# Redesigning a minibinder against an HpcH/HpaI aldolase/citrate lyase domain protein

Our target is a bacterial HpcH/HpaI aldolase/citrate lyase domain-containing protein.

Target sequence: MLTSSLKQRMKDGEVLDGRHIPIMTEPEKIRSILDEGSFDFIATDSQHDPFNEERLFHFCRLTDEYEADVIFRIKHTEQAYLIGNMLDLGPTGIEVPQVELETTVDTAINAFYYPQFGKRSWGGASRPVSEHHRGRLDYSQWWKENGILWIQVESINSVTNARKLAKSGVDCVSFGPADLSFSLECYPNHFLKTVEDCVQHVAEQLNDTGVAVCMRGVPPEDKDLYVEMGTTVFINYQ

Starting binder: MPAIFTEEQLDRFAREHPPRPLPGPPTETEKRVRRVFRRRLRRVGRDPDAEDDLELVEAYVSPYIRGMEELERR

Here is the predicted structure of the unmutated complex.
């Protein structure tokens, strides 16, 4: 491959465009989208979309034919302990929804990374890239350098705590704009008034950390404004 | 799709958060927040240099910076 890993590009602050593809999309449609190739990664979801593990496995085998990275949002915050099981099915990375607590991030980190950094169990199932590694120790080090862990903040409390939540091992903080709006409506006198205020606030907290900030559903005409706010990772829906 | 601002939000800023001057010369964070807010206003068809909107910029920036500084002291 002629470029840096997605993780390194993200850490370097490169503006990256992801394409959302529902997990249950028909394979020929997936191939059609991948053939266009006008994006840096794929995002897919089990929190609000139909999902089963066999479909995730086959989805990732298909995307691997195109050497395309997949960020998979898990079904529920409380299932962070199952992250390693989902990673064995092939995604490049994980997004954990509705993160509020540092202990949730600790659980996610432990399930995401192999020893000695975390506690992910070695299952043997691996991405095609694993064929280029000399066993589990070599692969586990590669994984530490290439696997991508995101946390999603969706409340004023988690937005104002983002620096503490973005621990070593977290690569990106993203938002749930609708749920964050519900939170903002509960605190009308807070100095953060809009989702955009929250995005800039998180970016300011994280600007010296190497942790990227992601936004979803931004119209193309507004992208440069979000980049100025400090957002470099985008998930686009089509 | 997130809105940059609604007119209701802008009117609320002007009514409910009157400016208190920030002490001292502007920090780099204050400059960025101010610059971004001015761009957000232009995107919705406002002129941040017009007299009415200049006060709006000040009404927004001061509580934002004070809120951030309060959090940093914790």
């Amino acid at each position: 491959m002629l470029t840096s890993s997605l993780k390194q590009r993200m850490k370097d602050g490169e503006v990256l465009d992801g394409r959302h593809i529902p997990i249950m999309t028909e394979p020929e449609k997936i191939r059609s989208i991948l053939d266009e190739g006008s994006f840096d990664f794929i995002a897919t979801d089990s929190q609000h979309d139909p999902f089963n593990e066999e479909r995730l496995f086959h989805f990732c085998r298909l995307t691997d034919e195109y050497e395309a990275d997949v960020i998979f949002r898990i079904k529920h915050t409380e299932q962070a302990y199952l992250i390693g099981n989902m990673l064995d099915l092939g995604p490049t990375g994980i997004e954990v929804p509705q993160v509020e607590l540092e202990t949730t991030v600790d659980t996610a980190i432990n399930a995401f990374y192999y020893p000695q950094f975390g506690k992910r169990s070695w299952g043997g199932a691996s991405r095609p890239v694993s064929e280029h590694h000399r066993g589990r120790l070599d692969y586990s080090q590669w994984w530490k350098e290439n696997g991508i862990l995101w946390i999603q903040v969706e409340s004023i409390n988690s937005v104002t705590n983002a620096r503490k939540l973005a621990k070593s091992g977290v690569d990106c903080v993203s938002f749930g704009p609708a749920d964050l709006s519900f939170s903002l409506e509960c605190y009308p006198n807070h100095f953060l008034k809009t989702v955009e205020d929250c995005v800039q606030h998180v970016a300011e907290q994280l600007n010296d950390t190497g942790v990227a900030v992601c936004m979803r559903g931004v119209p193309p005409e507004d992208k440069d404004l979000y980049v100025e706010m400090g957002t470099t990772v985008f998930i686009n829906y089509q | 799709m997130p809105a940059i601002f609604t007119e209701e939000q802008l009117d609320r800023f002007a009514r409910e958060h009157p400016p208190r001057p920030l002490p001292g010369p502007p920090t780099e964070t204050e400059k960025r927040v101010r610059r971004v807010f001015r761009r957000r206003l232009r995107r919705v068809g406002r002129d941040p240099d017009a007299e009415d909107d200049l006060e709006l910029v000040e009404a927004y920036v001061s509580p934002y910076i004070r809120g951030m500084e309060e959090l940093e002291r914790r």

Every structure and binding outcome here is computed, not measured.

## 1. R39W, R40Q, P63Y

Combining R39W, R40Q and P63Y likely makes the binder looser than the parent sequence, our best design so far. In the parent's helix 2, R39 forms salt bridges with target D224 and E228, while R40 pairs with target D197 and hydrogen-bonds to T194. Binder P63, in helix 3, grazes target F191. The mutant cannot be placed reliably, so we can only suspect lost charge or added bulk.

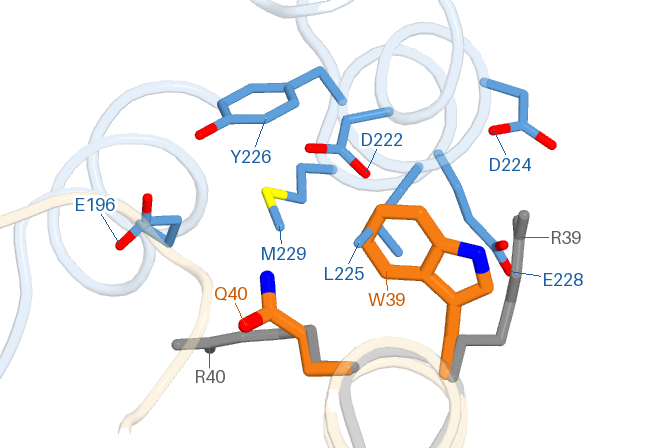
R40Q and R39W, with old side chains gray and new ones orange, near target E196, D224, L225 and E228 in blue. Here and below, any dashes link polar atoms that lie close in one sampled model; the text follows the consensus of the predictions, so the two can differ.

## 2. Q9R, R32N, G67S

Grafting Q9R, R32N and G67S onto the parent sequence greatly loosens its predicted grip. Binder Q9 and G67 only brush target T194 and F191, respectively, but R32 in helix 2 forms a salt bridge with target E204. A short, neutral asparagine cannot do that. This may explain the loss, although no dependable complex emerges to check it against.

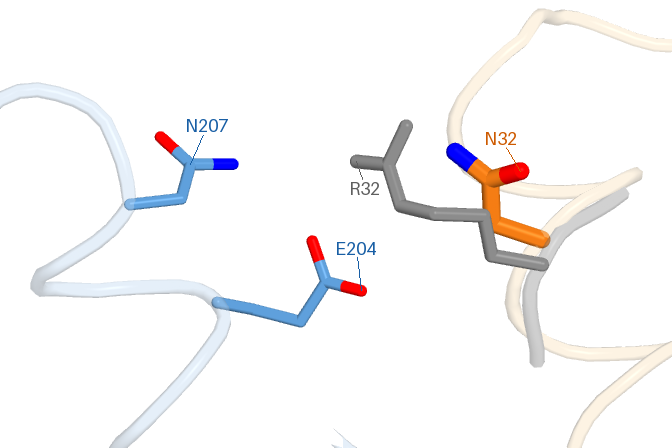
R32N beside target E204 and N207.

## 3. R39H, R40M

With R39H and R40M in place, the binder is predicted to fall far short of the parent sequence. Both arginines face acidic target residues, whereas methionine is uncharged and histidine mostly so. The mutant finds no convincing fit, plausibly because at least one of those charges matters.

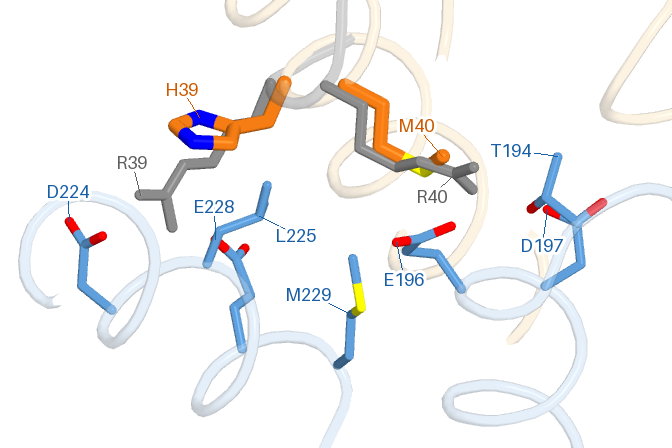
R40M and R39H near target T194, D197, D224 and E228.

## 4. R12N

Under R12N, predicted affinity for the target goes up. Neither arginine nor asparagine at this helix 1 position touches the target consistently, so the contacts don't explain the gain. We carry R12N forward.

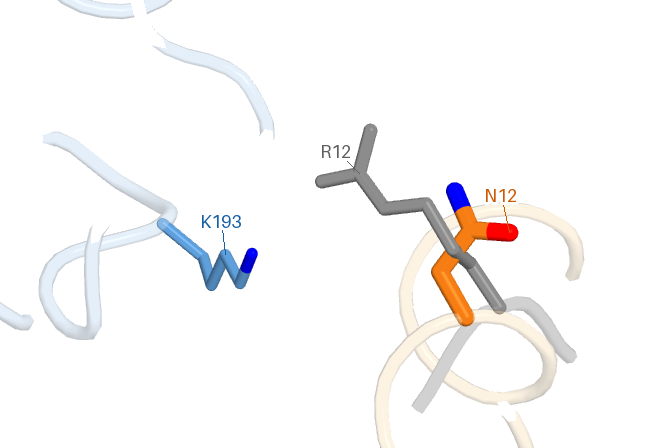
R12N, shown with target K193.

## 5. R39K

Taken on its own, R39K appears roughly binding-neutral in the prediction. Lysine keeps the salt bridge to target E228 and the packing against L225 and E228, but gives up the bridge to D224. That bridge therefore seems dispensable. The parent sequence stays as it is.

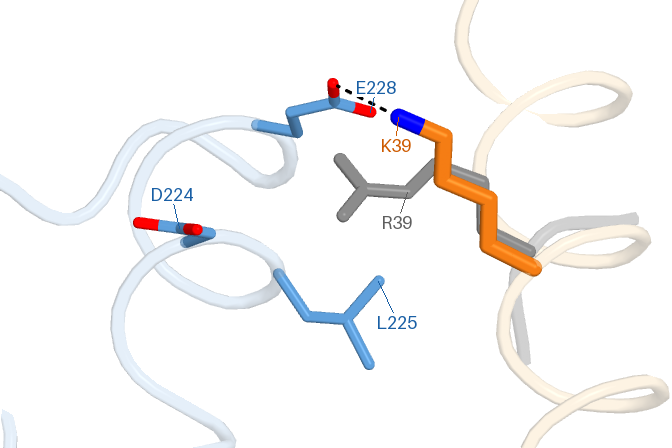
R39K beside target D224, L225 and E228.

## 6. I4R, R39K, G67S

Together, I4R, R39K and G67S are predicted to make a much tighter binder than the parent sequence. In the binder's opening loop, position 4 trades packing against target L225 for a salt bridge with D222. In helix 3, serine gives position 67 a small polar side chain that rests on target F191 and hydrogen-bonds to H201. Binder K39 behaves as before.

Other contacts shift too: binder F13 gains target F191, binder L71 loses it, and binder H17 bonds to the backbone of target N189. Since R39K alone changes little, I4R, G67S or both probably drive the gain. We keep all three replacements.

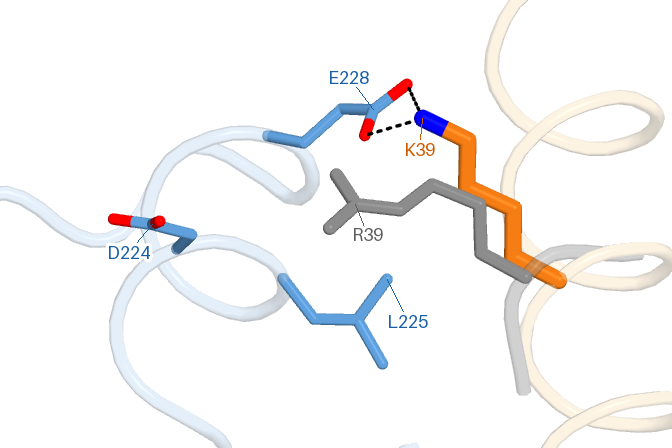
R39K in the triple mutant, with target D224, L225 and E228.

## 7. V33M, V36E, R43N

Adding V33M, V36E and R43N to the parent sequence sharply loosens its modelled grip, leaving no trustworthy pose. All three lie in helix 2. In the parent, V33 skims target Q200 and E204, V36 nestles against target Q200, E228 and M229, and R43 pairs with target E196 and D222. Introducing a negative charge and removing a positive one probably suits this acidic surface poorly.

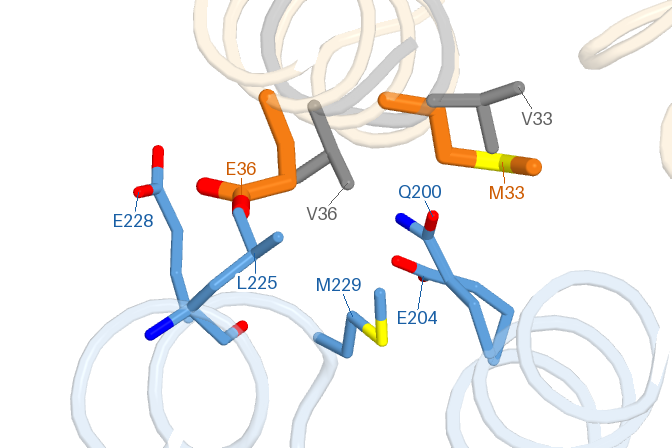
V36E and V33M near target Q200, E204, E228 and M229.

## 8. H17N, T29S, V33I

With H17N, T29S and V33I in place, the binder is expected to underperform the parent sequence by a wide margin. The parent's loop residue H17 bonds to the backbone of target N189 and leans on F191, while its T29 hydrogen-bonds to target E204. Asparagine lacks histidine's ring, serine drops a methyl group, and isoleucine adds bulk near target E204. With the mutant's placement uncertain, any of these could contribute.

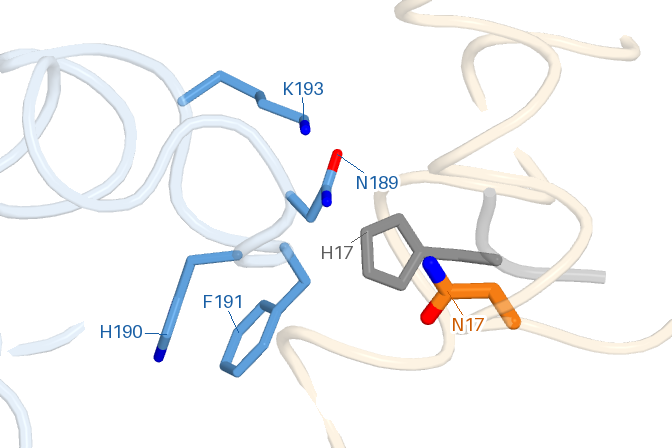
H17N beside target N189, H190, F191 and K193.

## 9. V36A

Under V36A, computed affinity goes down steeply, and the binder has no well-defined placement. Here we can blame a single replacement. Alanine removes the branched part of a side chain that sits against target Q200, E228 and M229, which suggests that filling this spot helps seat helix 2.

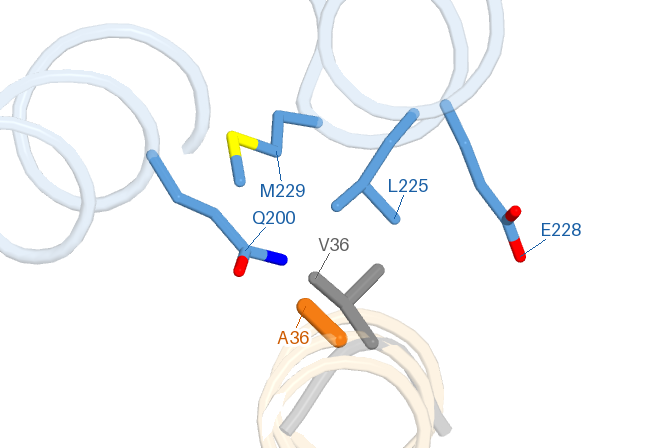
V36A among target Q200, L225, E228 and M229.

## 10. A3R, F13Q

Taken as a pair, A3R and F13Q appear to strongly disfavor binding in the model. In the parent, loop residue A3 touches target E196, and F13 in helix 1 lies against target F191 and K193. Glutamine may be a poor substitute for that aromatic surface, or arginine may crowd the loop. No reliable structure settles the question.

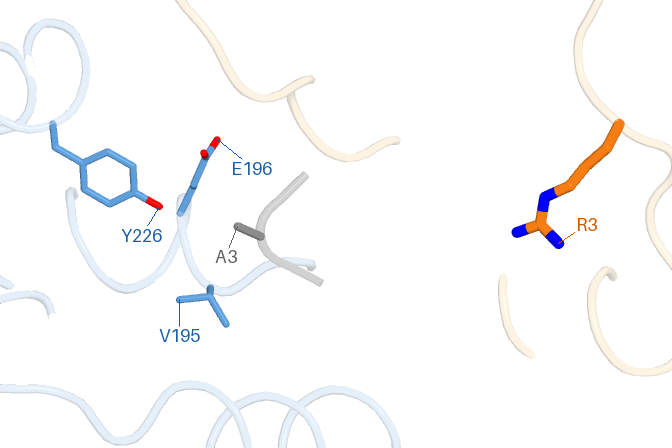
A3R near target V195, E196 and Y226.

## 11. K39A, M68L

The pair K39A and M68L is predicted to make the binder tighter than the parent sequence. Alanine gives up the salt bridge to target E228 and only brushes L225. Leucine, in helix 3, packs against target H201 and E204 just as methionine does. Meanwhile, binder V33 settles against target E204, and binder T29 loses its hydrogen bond there.

Perhaps the less flexible leucine fits better, but we can't assign the credit. Position 39 evidently can do without a charge, which points toward R40 as the costlier loss in mutants 1 and 3. Both replacements go forward.

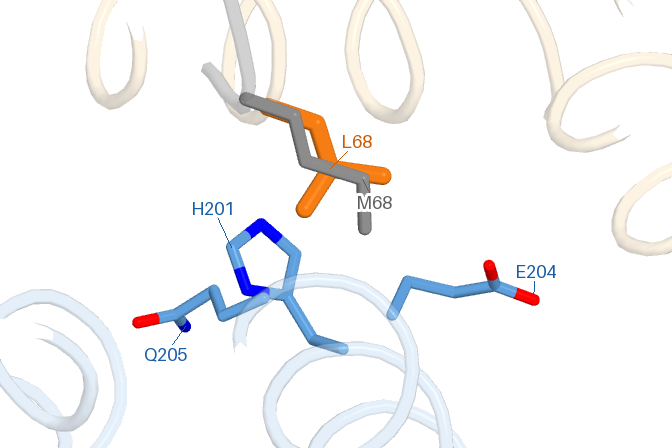
M68L beside target H201, E204 and Q205.

## 12. H17K, V33P, R43I

Grafting H17K, V33P and R43I onto the parent sequence severely weakens its predicted grip. With no credible pose, we reason from the parent. Lysine removes the ring next to target F191, proline may distort helix 2 beside target E204, and isoleucine cannot form salt bridges with target E196 and D222.

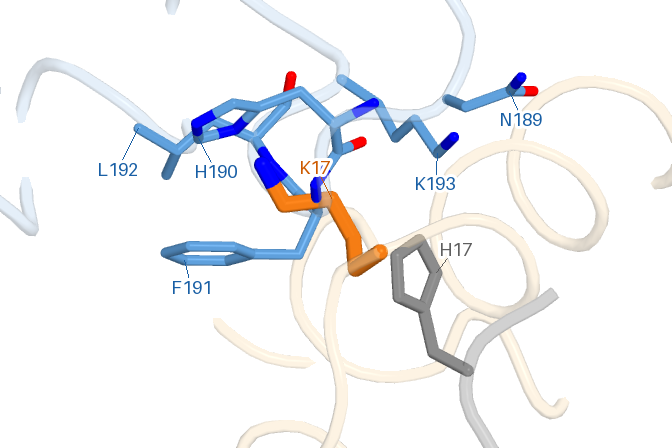
H17K near target N189, F191 and K193.

## 13. P2N, T29H

With P2N and T29H in place, the binder underperforms the parent sequence in the prediction. Yet look at the contacts. Where loop residue P2 has no steady partner, asparagine makes hydrogen bonds with target S181, E185 and V195, partly through its backbone. Histidine at binder position 29 keeps the packing against target E204 and restores a hydrogen bond to it. These gains don't explain the decline, and we retain the parent.

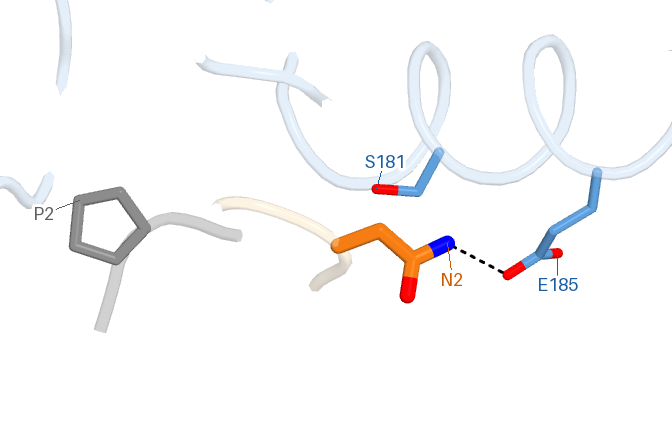
P2N with target S181 and E185.

## 14. H17L, V33L, V36T

Under H17L, V33L and V36T, expected affinity drops sharply, and no clear binding arrangement emerges. Leucine's side chain cannot replace histidine's hydrogen bond to target N189, and V33L adds bulk beside target E204. Threonine keeps valine's shape but brings a hydroxyl near target M229. That might disturb the packing probed by V36A, though this mutant doesn't isolate it.

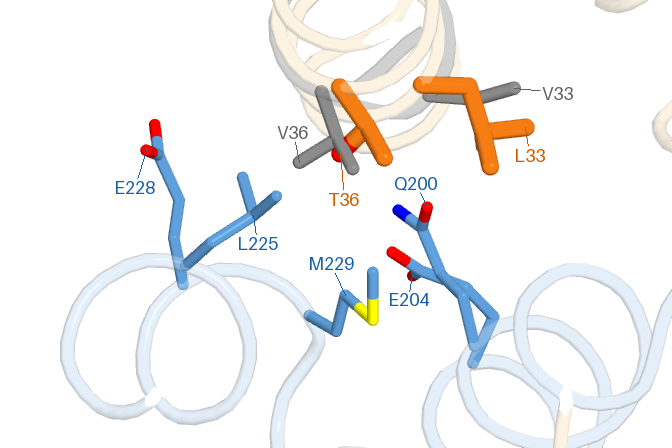
V36T and V33L near target Q200, E204, E228 and M229.

## 15. L71F

Taken on its own, L71F appears to leave predicted binding about the same. Near the end of helix 3, leucine contacts target T160 and Q205, while phenylalanine instead reaches target R163 and K164. One patch of packing seems to be worth about as much as the other, so we keep leucine.

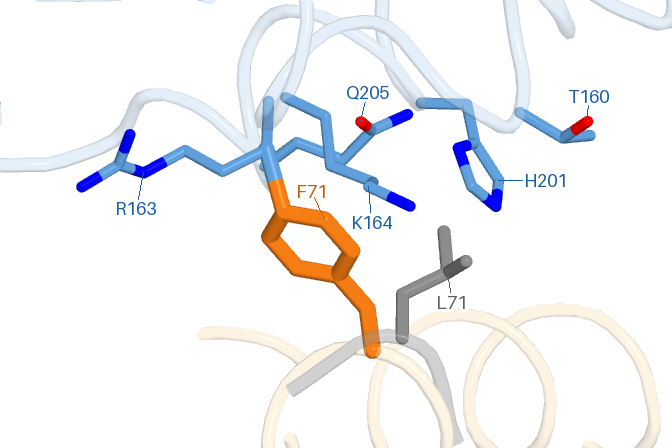
L71F among target T160, R163, K164 and Q205.

## What the target wants from a binder

The best design is mutant 11, carrying I4R, R12N, R39A, G67S and M68L. It is predicted to bind far better than the start, with a confidently modelled interface.

Final binder: MPARFTEEQLDNFAREHPPRPLPGPPTETEKRVRRVFRARLRRVGRDPDAEDDLELVEAYVSPYIRSLEELERR

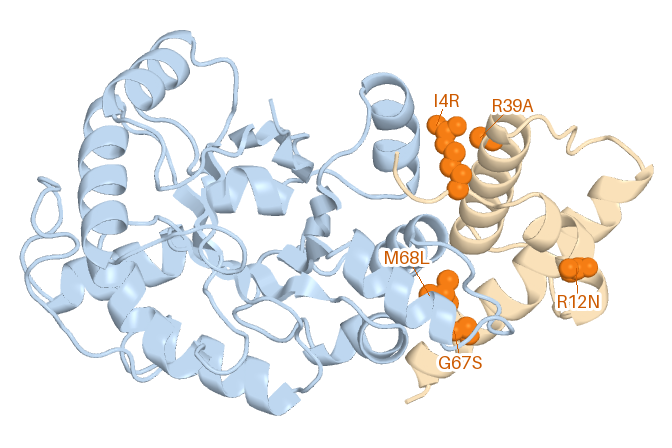
The final complex, with the target pale blue, the binder pale orange and side chains changed from the start as orange spheres.

So what do the predictions favor? First, they favor positive charge facing the target's acids: binder R4 at D222, R32 at E204, R40 at E196 and D197, and R43 at E196 and D222. Binder position 39 is an exception, where alanine serves.

Second, they favor snug nonpolar packing. Binder V36 against target Q200, E228 and M229 is the clearest case, while binder position 71 accepts leucine or phenylalanine. Around target F191 and H201, the best model places the rings of binder F13, H17 and Y64, a small hydrogen-bonding S67, and L68. Asparagine is also preferred to arginine at binder position 12, without any steady contact.

The predictions argue against shrinking binder V36 and, less directly because those replacements come in groups, against making it polar, removing the rings at 13 and 17, or neutralizing R32, R40 and R43. Extra hydrogen bonds alone are no guarantee of better predicted binding.